Side-chain swaps in a minibinder against lysozyme

The chemical problem at this lysozyme site is to cover exposed aromatic and aliphatic side chains while accommodating the charged groups among them. The surface combines the end of a helix with neighbouring loops and strands, and the binder is a helical protein of 83 residues. All structures and binding outcomes here are computational predictions, and none has been measured experimentally.

Target sequence: MSNIKYIIVHCSYTPDNMDIGVETIDRWHREKGWMGCGYHAVIKRDGTVELGRPLDKNGAHVKGMNSSSKGICLIGGMNRSKDGPALNFTDEQYESLRDLIDQWKDWHFPTAKVKGHTDFDKGKTCPNFDAELWYNEDKLEKTF

Starting binder: DKFEKAKELIKRFKETDDFEEKIKILKENKKTVKEILEEIEENPDKEEAKKVMEKLEKLQAKFAEVTIKFFGSPQWLEYMKNQ

Co-folded model of the target and the binder:
């Protein structure tokens, strides 16, 4: 098994009135020809954590990084007009995200660093905030 | 030596089928890793700290390889629900 270097935070890029979960993401990824949900976890608008791809399997979430990372997707990130990004995650989602990352670092991947998708893909703002800064310093700064 | 302790934990985990012993091993590894990380953070010699971190990363990758399927097991998931 490869060394897990990163826990990478994503968003679904969906409006805040679209509360979907892992079942929907799995369907969308299968419709694109993928083996199912490319993330290891999905965090719904109410903070519910749903497990996606098994932790012992590579994700399909960042080209070139799938073998050295685990992926978490927050539901949200598109504005209501559907024409651009928003930072519209709920307090429950941030709390669940921190709890899940803490659990993964505590039990599974203690040396992994927290990053956002944008840290590996210049053309993206995903997850619309600096995940590393947020996790390490509790400071929320937009990436768009 | 905390690194030798961690290596022994990998061996013990592979050798047991007992759920409670697996949980005990996981808790021991968690404590051992936390102690090593604290020592790294407190070390004023950045080059030494970097070497120790790299050694820890390699060892924990081996531990993850041995344990990751257990973390997907119904028994583990039920255990975590009750914590």
């Amino acid at each position: 098994m490869s060394n897990i270097k990163y826990i990478i935070v994503h968003c679904s890029y969906t409006p805040d009135n679209m509360d979907i979960g892992v079942e929907t993401i799995d369907r969308w990824h299968r419709e694109k020809g993928w083996m199912g949900c490319g993330y290891h976890a999905v965090i719904k608008r109410d903070g519910t954590v749903e497990l996606g791809r098994p932790l012992d399997k590579n994700g399909a979430h960042v080209k070139g990084m799938n073998s050295s990372s685990k992926g978490i997707c927050l539901i949200g990130g598109m504005n209501r007009s559907k024409d651009g990004p928003a930072l519209n995650f709920t307090d429950e989602q941030y709390e669940s995200l921190r709890d899940l990352i803490d659990q993964w670092k505590d039990w599974h991947f203690p040396t992994a660093k927290v990053k956002g998708h944008t840290d590996f893909d210049k053309g993206k703002t995903c997850p619309n905030f600096d995940a590393e800064l947020w996790y390490n310093e509790d400071k929320l700064e937009k990436t768009f | 030596d905390k690194f030798e302790k961690a290596k022994e934990l990998i061996k013990r985990f592979k050798e047991t089928d007992d759920f409670e012993e697996k949980i005990k091993i996981l808790k021991e590894n968690k404590k051992t890793v936390k102690e090593i990380l604290e020592e790294i953070e407190e070390n004023p010699d950045k080059e030494e700290a970097k070497k120790v971190m790299e050694k820890l990363e390699k060892l924990q990758a081996k531990f993850a390889e041995v344990t990751i399927k257990f973390f997907g097991s119904p028994q583990w998931l039920e255990y975590m629900k009750n914590q």

Initially, the binder's helices 2, 3 and 4 surround target Trp107, while helix 3 also runs past the target's N-terminus and its Phe109–Thr111 loop. Each step alters the binder and is compared with the parent sequence, the best design up to that point.

Step 1. L37F changes a helix 2 residue that grazes target Pro110, and K69L replaces a helix 3 lysine salt-bridged to target Asp56. The variant is a poorer predicted binder and is dropped. It has no reliable pose. Losing the charge pair could be responsible, as could the bulkier ring.

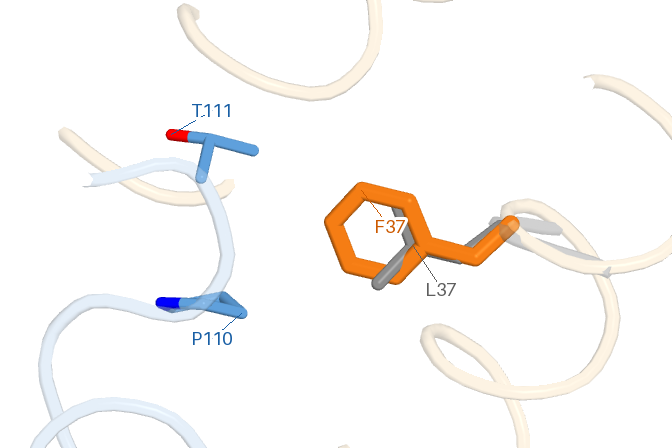
L37F near target Pro110 and Thr111, overlaid on the parent's pose, with the old side chain gray, the new one orange and target residues blue. These views use one predicted model apiece and draw its polar contacts as dashes; the text counts only contacts that most of the models share.

Step 2. L26A shortens a helix 2 residue lying against target Trp107, and F71L removes a helix 3 ring touching Trp107 and His108. The result is a better predicted binder, and both swaps are kept. Each smaller residue retains its predecessor's partners, suggesting that the helices fit more comfortably around the tryptophan, though neither swap can be credited alone.

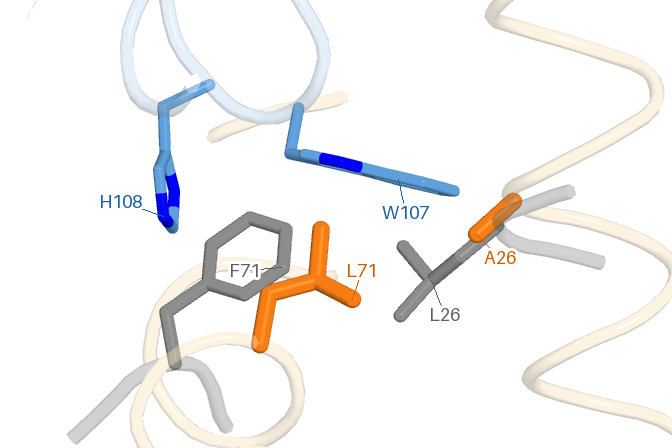
F71L and L26A beside target Trp107 and His108.

Step 3. L71N puts an amide in place of the leucine contacting target Trp107 and His108. This gives a poorer predicted binder, so leucine stays. Asn71 turns to target Leu55, and binder Lys27 loses Trp107. Binder Ile23 reaches Trp107 instead, while Glu65 and Thr67 hydrogen-bond to the backbone of target Met1 and Trp107, respectively. These gains apparently cannot replace nonpolar packing at position 71.

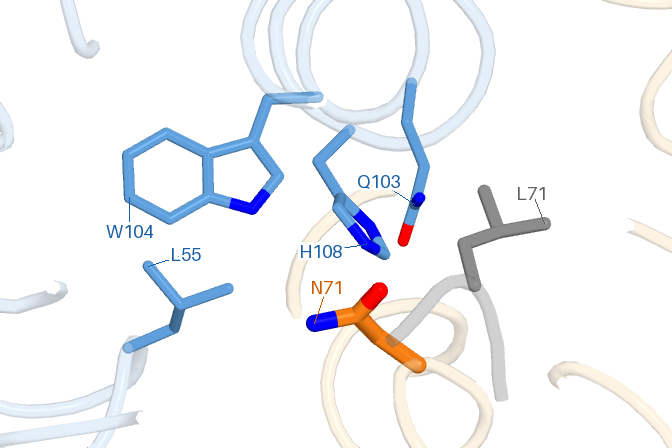
L71N with target Leu55, Gln103, Trp104 and His108, the parent overlaid on the new pose.

Step 4. Q60Y and L71Y place tyrosines in helix 3, where glutamine rests on target Pro110 and leucine on Trp107 and His108. The design is a far poorer predicted binder and is discarded. No dependable pose emerges; either ring may crowd the interface.

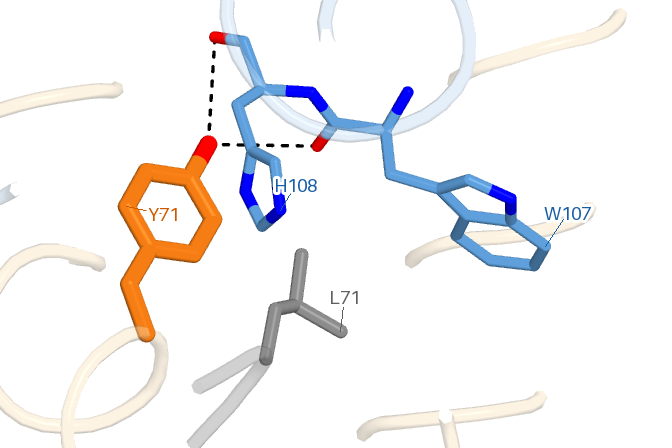
L71Y beside target Trp107 and His108.

Step 5. E57H, A61L and L71D alter helix 3 residues that touch, in turn, target Thr111, Asn3 and the Trp107–His108 pair. A far poorer predicted binder results, and none is retained. Its placement is uncertain. Burying aspartate beside tryptophan would be costly, but the other swaps may contribute.

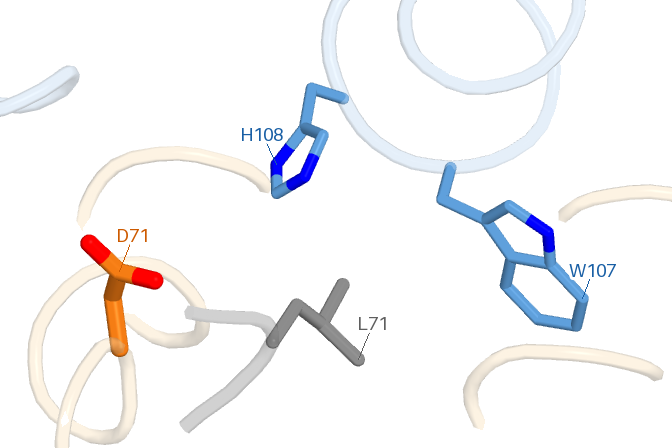
L71D near target Trp107 and His108, overlaid on the parent's pose.

Step 6. L37Y enlarges the residue at the fringe of target Pro110, and I68W replaces an isoleucine nestled among target Met1, Leu55, Asp56, His108 and Phe109. The pair makes a far poorer predicted binder and is rejected. The model cannot place it confidently. Tryptophan plausibly overfills the isoleucine's space, although Tyr37 cannot be excluded.

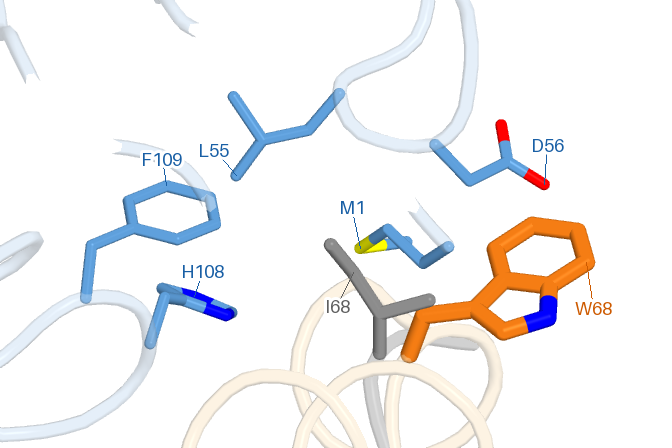
I68W among target Met1, Leu55, Asp56, His108 and Phe109, overlaid on the parent's pose.

Step 7. E57I replaces the glutamate against target Thr111, and A64V enlarges a helix 3 alanine that only brushes Met1 and His108. This is a poorer predicted binder, leaving the parent sequence unchanged. Ile57 still meets Thr111, Val64 packs against Met1, His108 and Phe109, and binder Leu71 gains a backbone hydrogen bond to His108. The added contacts do not explain the decline.

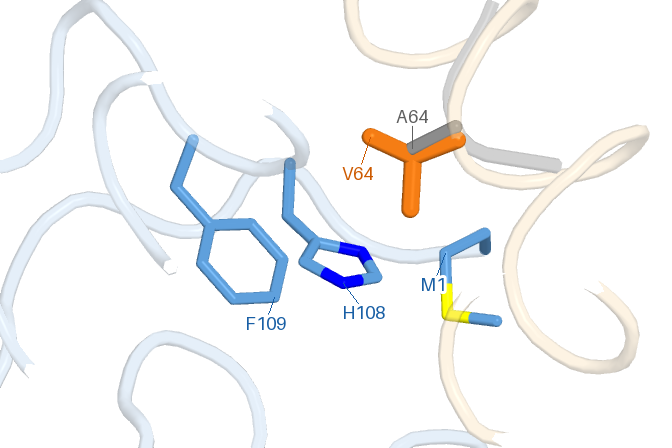
A64V with target Met1, His108 and Phe109.

Step 8. Q60A trims the glutamine on target Pro110, while W76F shrinks the helix 4 ring on target Trp107. Together they yield a far better predicted binder, which becomes the parent sequence. Both contacts persist. Less bulk may allow closer seating, but the contribution of each swap is unresolved.

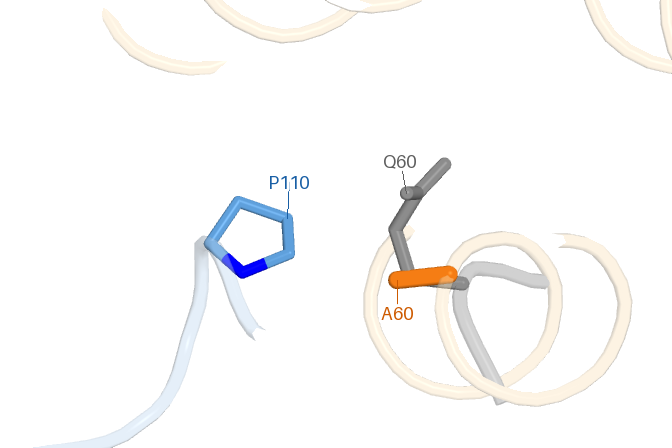
Q60A beside target Pro110.

Step 9. L71I exchanges the leucine on target Trp107 for its isomer. The variant is a far poorer predicted binder and is set aside. Ile71 touches both Trp107 and His108, and binder Ile68 regains His108, so lost contact is not the explanation. Shape probably matters: isoleucine branches nearer the backbone and suits helices less well.

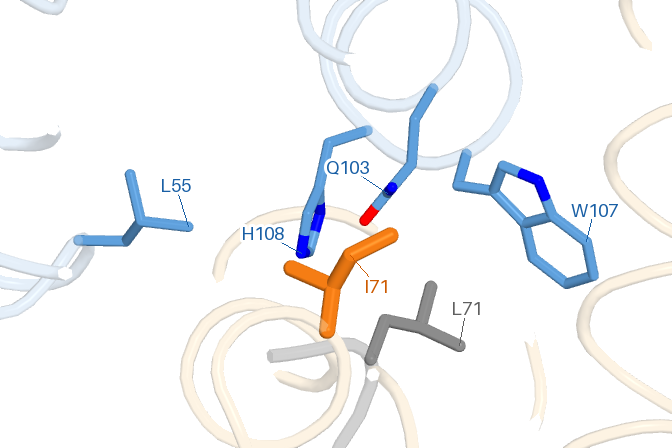
L71I with target Leu55, Gln103, Trp107 and His108.

Step 10. G72S adds a small side chain to helix 3, where glycine scarcely reaches target His108. It produces a better predicted binder and is carried forward. Ser72 rests on target Leu55, and binder Glu65 hydrogen-bonds to the Met1 backbone. Serine likely fills a small gap and may also restrain the binder's backbone.

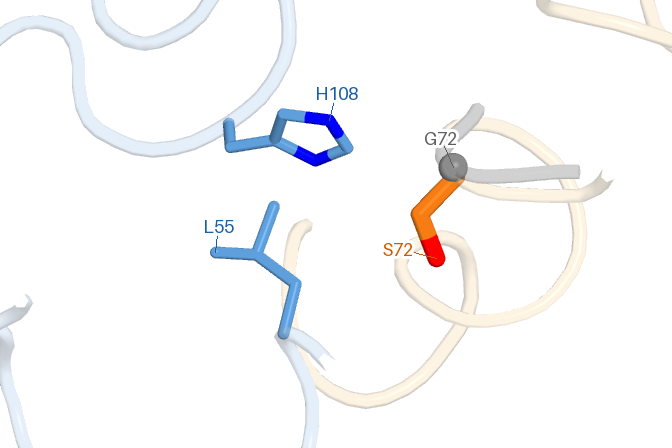
G72S beside target Leu55 and His108.

Step 11. A60D introduces charge at the contact with target Pro110. It comes with L71F and, in helix 4, M80L; both old residues touch target Trp107, and Leu71 also makes a backbone hydrogen bond to His108. The combination is a far poorer predicted binder and is abandoned. No credible pose is found. Carboxylate against proline and renewed bulk at position 71 are both possible causes.

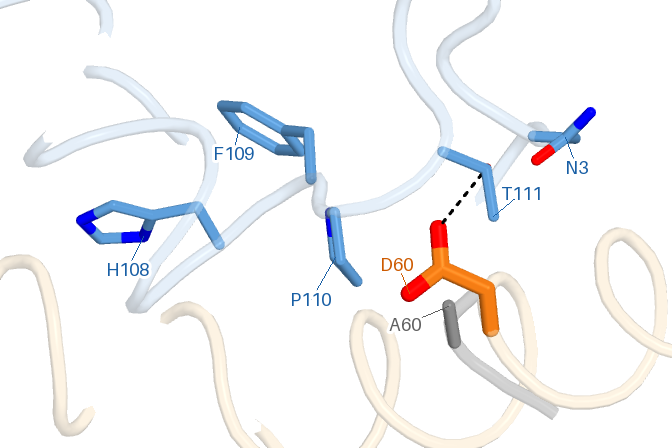
A60D with target Asn3, His108, Phe109, Pro110 and Thr111.

Step 12. E57R reverses the charge next to target Thr111, and F76L removes the ring lying on target Trp107. What emerges is a far poorer predicted binder, and neither swap is kept. Arg57 packs against Thr111 and hydrogen-bonds to its backbone, but approaches the positive target Lys113. Leu76 makes no consistent contact, and binder Glu65 loses its bond to Met1, although Leu71 gains packing against His108. Repulsion and lost aromatic contact probably both count.

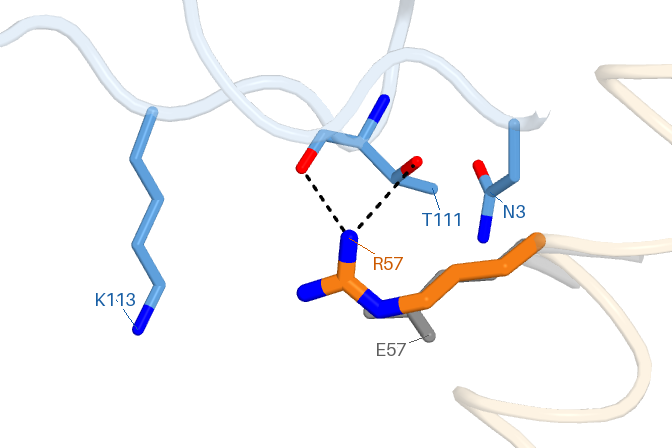
E57R with target Asn3, Thr111 and Lys113.

Step 13. E57D shortens the acid on target Thr111, L71A cuts back the leucine at Trp107 and His108, and M80F replaces the methionine on Trp107. This too is a far poorer predicted binder, so the parent sequence stands. Without a trustworthy pose, a cavity at position 71 is only one candidate explanation.

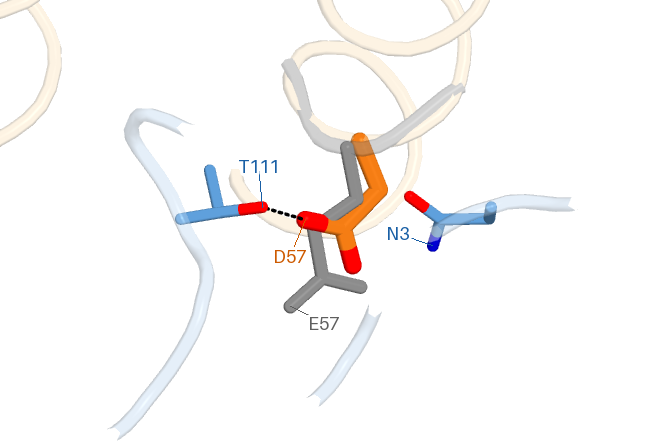
E57D near target Asn3 and Thr111.

Step 14. L71A, again shortening the leucine at target Trp107 and His108, is paired with F76Y, which adds a hydroxyl to the ring on Trp107. The outcome is a far poorer predicted binder, also discarded. Tyr76 keeps its contact, but Ala71 merely grazes His108. Binder Lys27 and Lys30 lose Trp107, and Ser72 loses Leu55; binder Ile23, Ala64 and Thr67 instead engage Trp107, Phe109 and His108, respectively. The interface seems to shift, perhaps for want of the leucine's support.

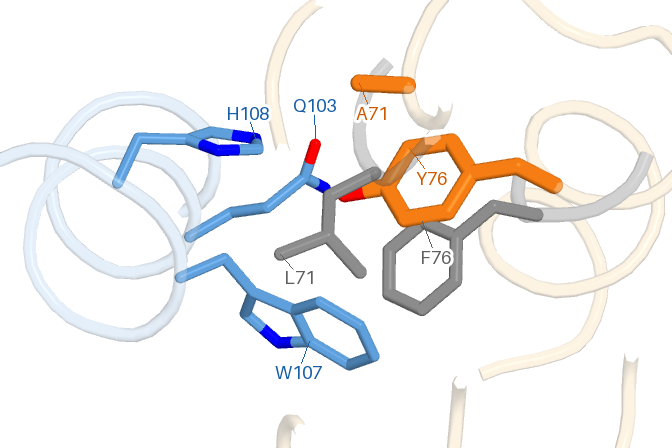
F76Y and L71A with target Gln103, Trp107 and His108.

Step 15. M53E replaces a helix 3 methionine on target Thr111, A60Q restores glutamine at Pro110, and M80L changes the methionine on Trp107. The three give a better predicted binder and are adopted. Glu53 forms a salt bridge with target Lys113, Gln60 keeps Pro110, and Leu80 covers Gln103 and Trp107. Binder Glu57 now pairs with target Lys5 and packs against and hydrogen-bonds to Asn3. Charge complementarity is a likely contributor, though no swap is isolated.

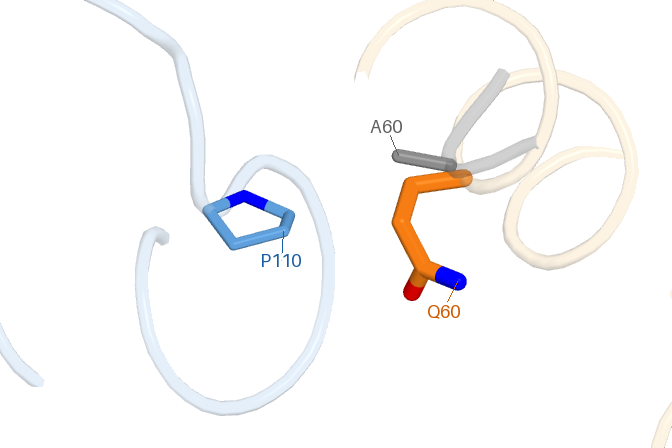
A60Q beside target Pro110.

Step 16. A61V and A64Q enlarge alanines that respectively touch target Asn3 and skim Met1 and His108, while F76L removes the ring on Trp107. The variant is a far poorer predicted binder and is not pursued. Its pose is unresolved; crowding along helix 3 or lost aromatic packing could account for this.

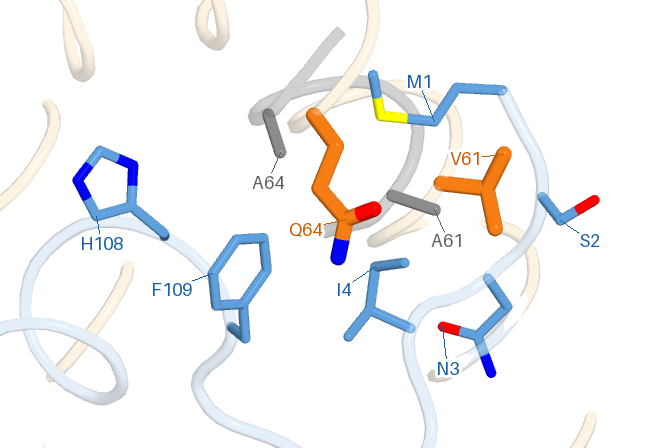
A64Q and A61V with target Met1, Ser2, Asn3, Ile4, His108 and Phe109.

The best design overall comes from step 15 and carries L26A, M53E, F71L, G72S, W76F and M80L. It is a far better predicted binder than the starting design, with a confidently modelled interface.

Final binder: DKFEKAKELIKRFKETDDFEEKIKIAKENKKTVKEILEEIEENPDKEEAKKVEEKLEKLQAKFAEVTIKFLSSPQFLEYLKNQ

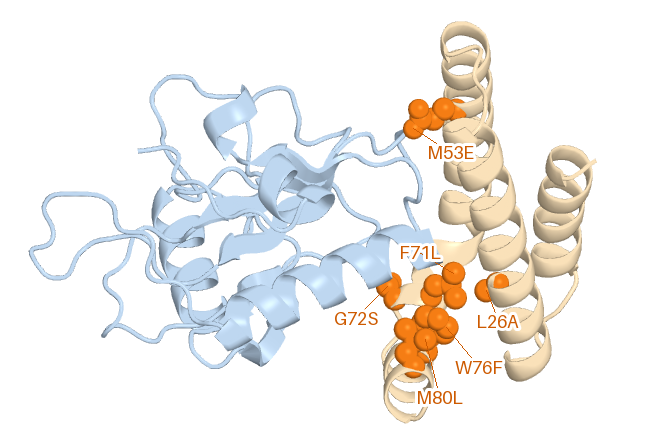
The final complex, with the target pale blue, the binder pale orange and side chains differing from the start as orange spheres.

The predictions favor a close, moderately sized nonpolar lining around target Trp107, supplied by binder Ala26, Leu71, Phe76, Leu80 and the aliphatic parts of Lys27 and Lys30. Leucine at 71 has the clearest support, since asparagine and isoleucine each do worse as single swaps. Serine at 72, against target Leu55, is also favored on its own. Binder Ile68 covers target Met1, Leu55, Asp56 and Phe109, while Val33, Leu56 and Gln60 meet Pro110 and Thr111. Alanine also appears tolerated at 60.

Around this core, the predictions favor complementary charges: binder Glu53 toward target Lys113, Glu57 toward Lys5, Lys30 toward Asp106, and Lys69 near Asp56. On the weaker evidence of combined swaps, they disfavor large rings at 37, 60 and 68, side chains larger than alanine at 61 and 64, replacing Glu57, acids at 60 or 71, and leucine at 76. Added contacts alone do not ensure better predicted binding; shape and charge must also suit the surface.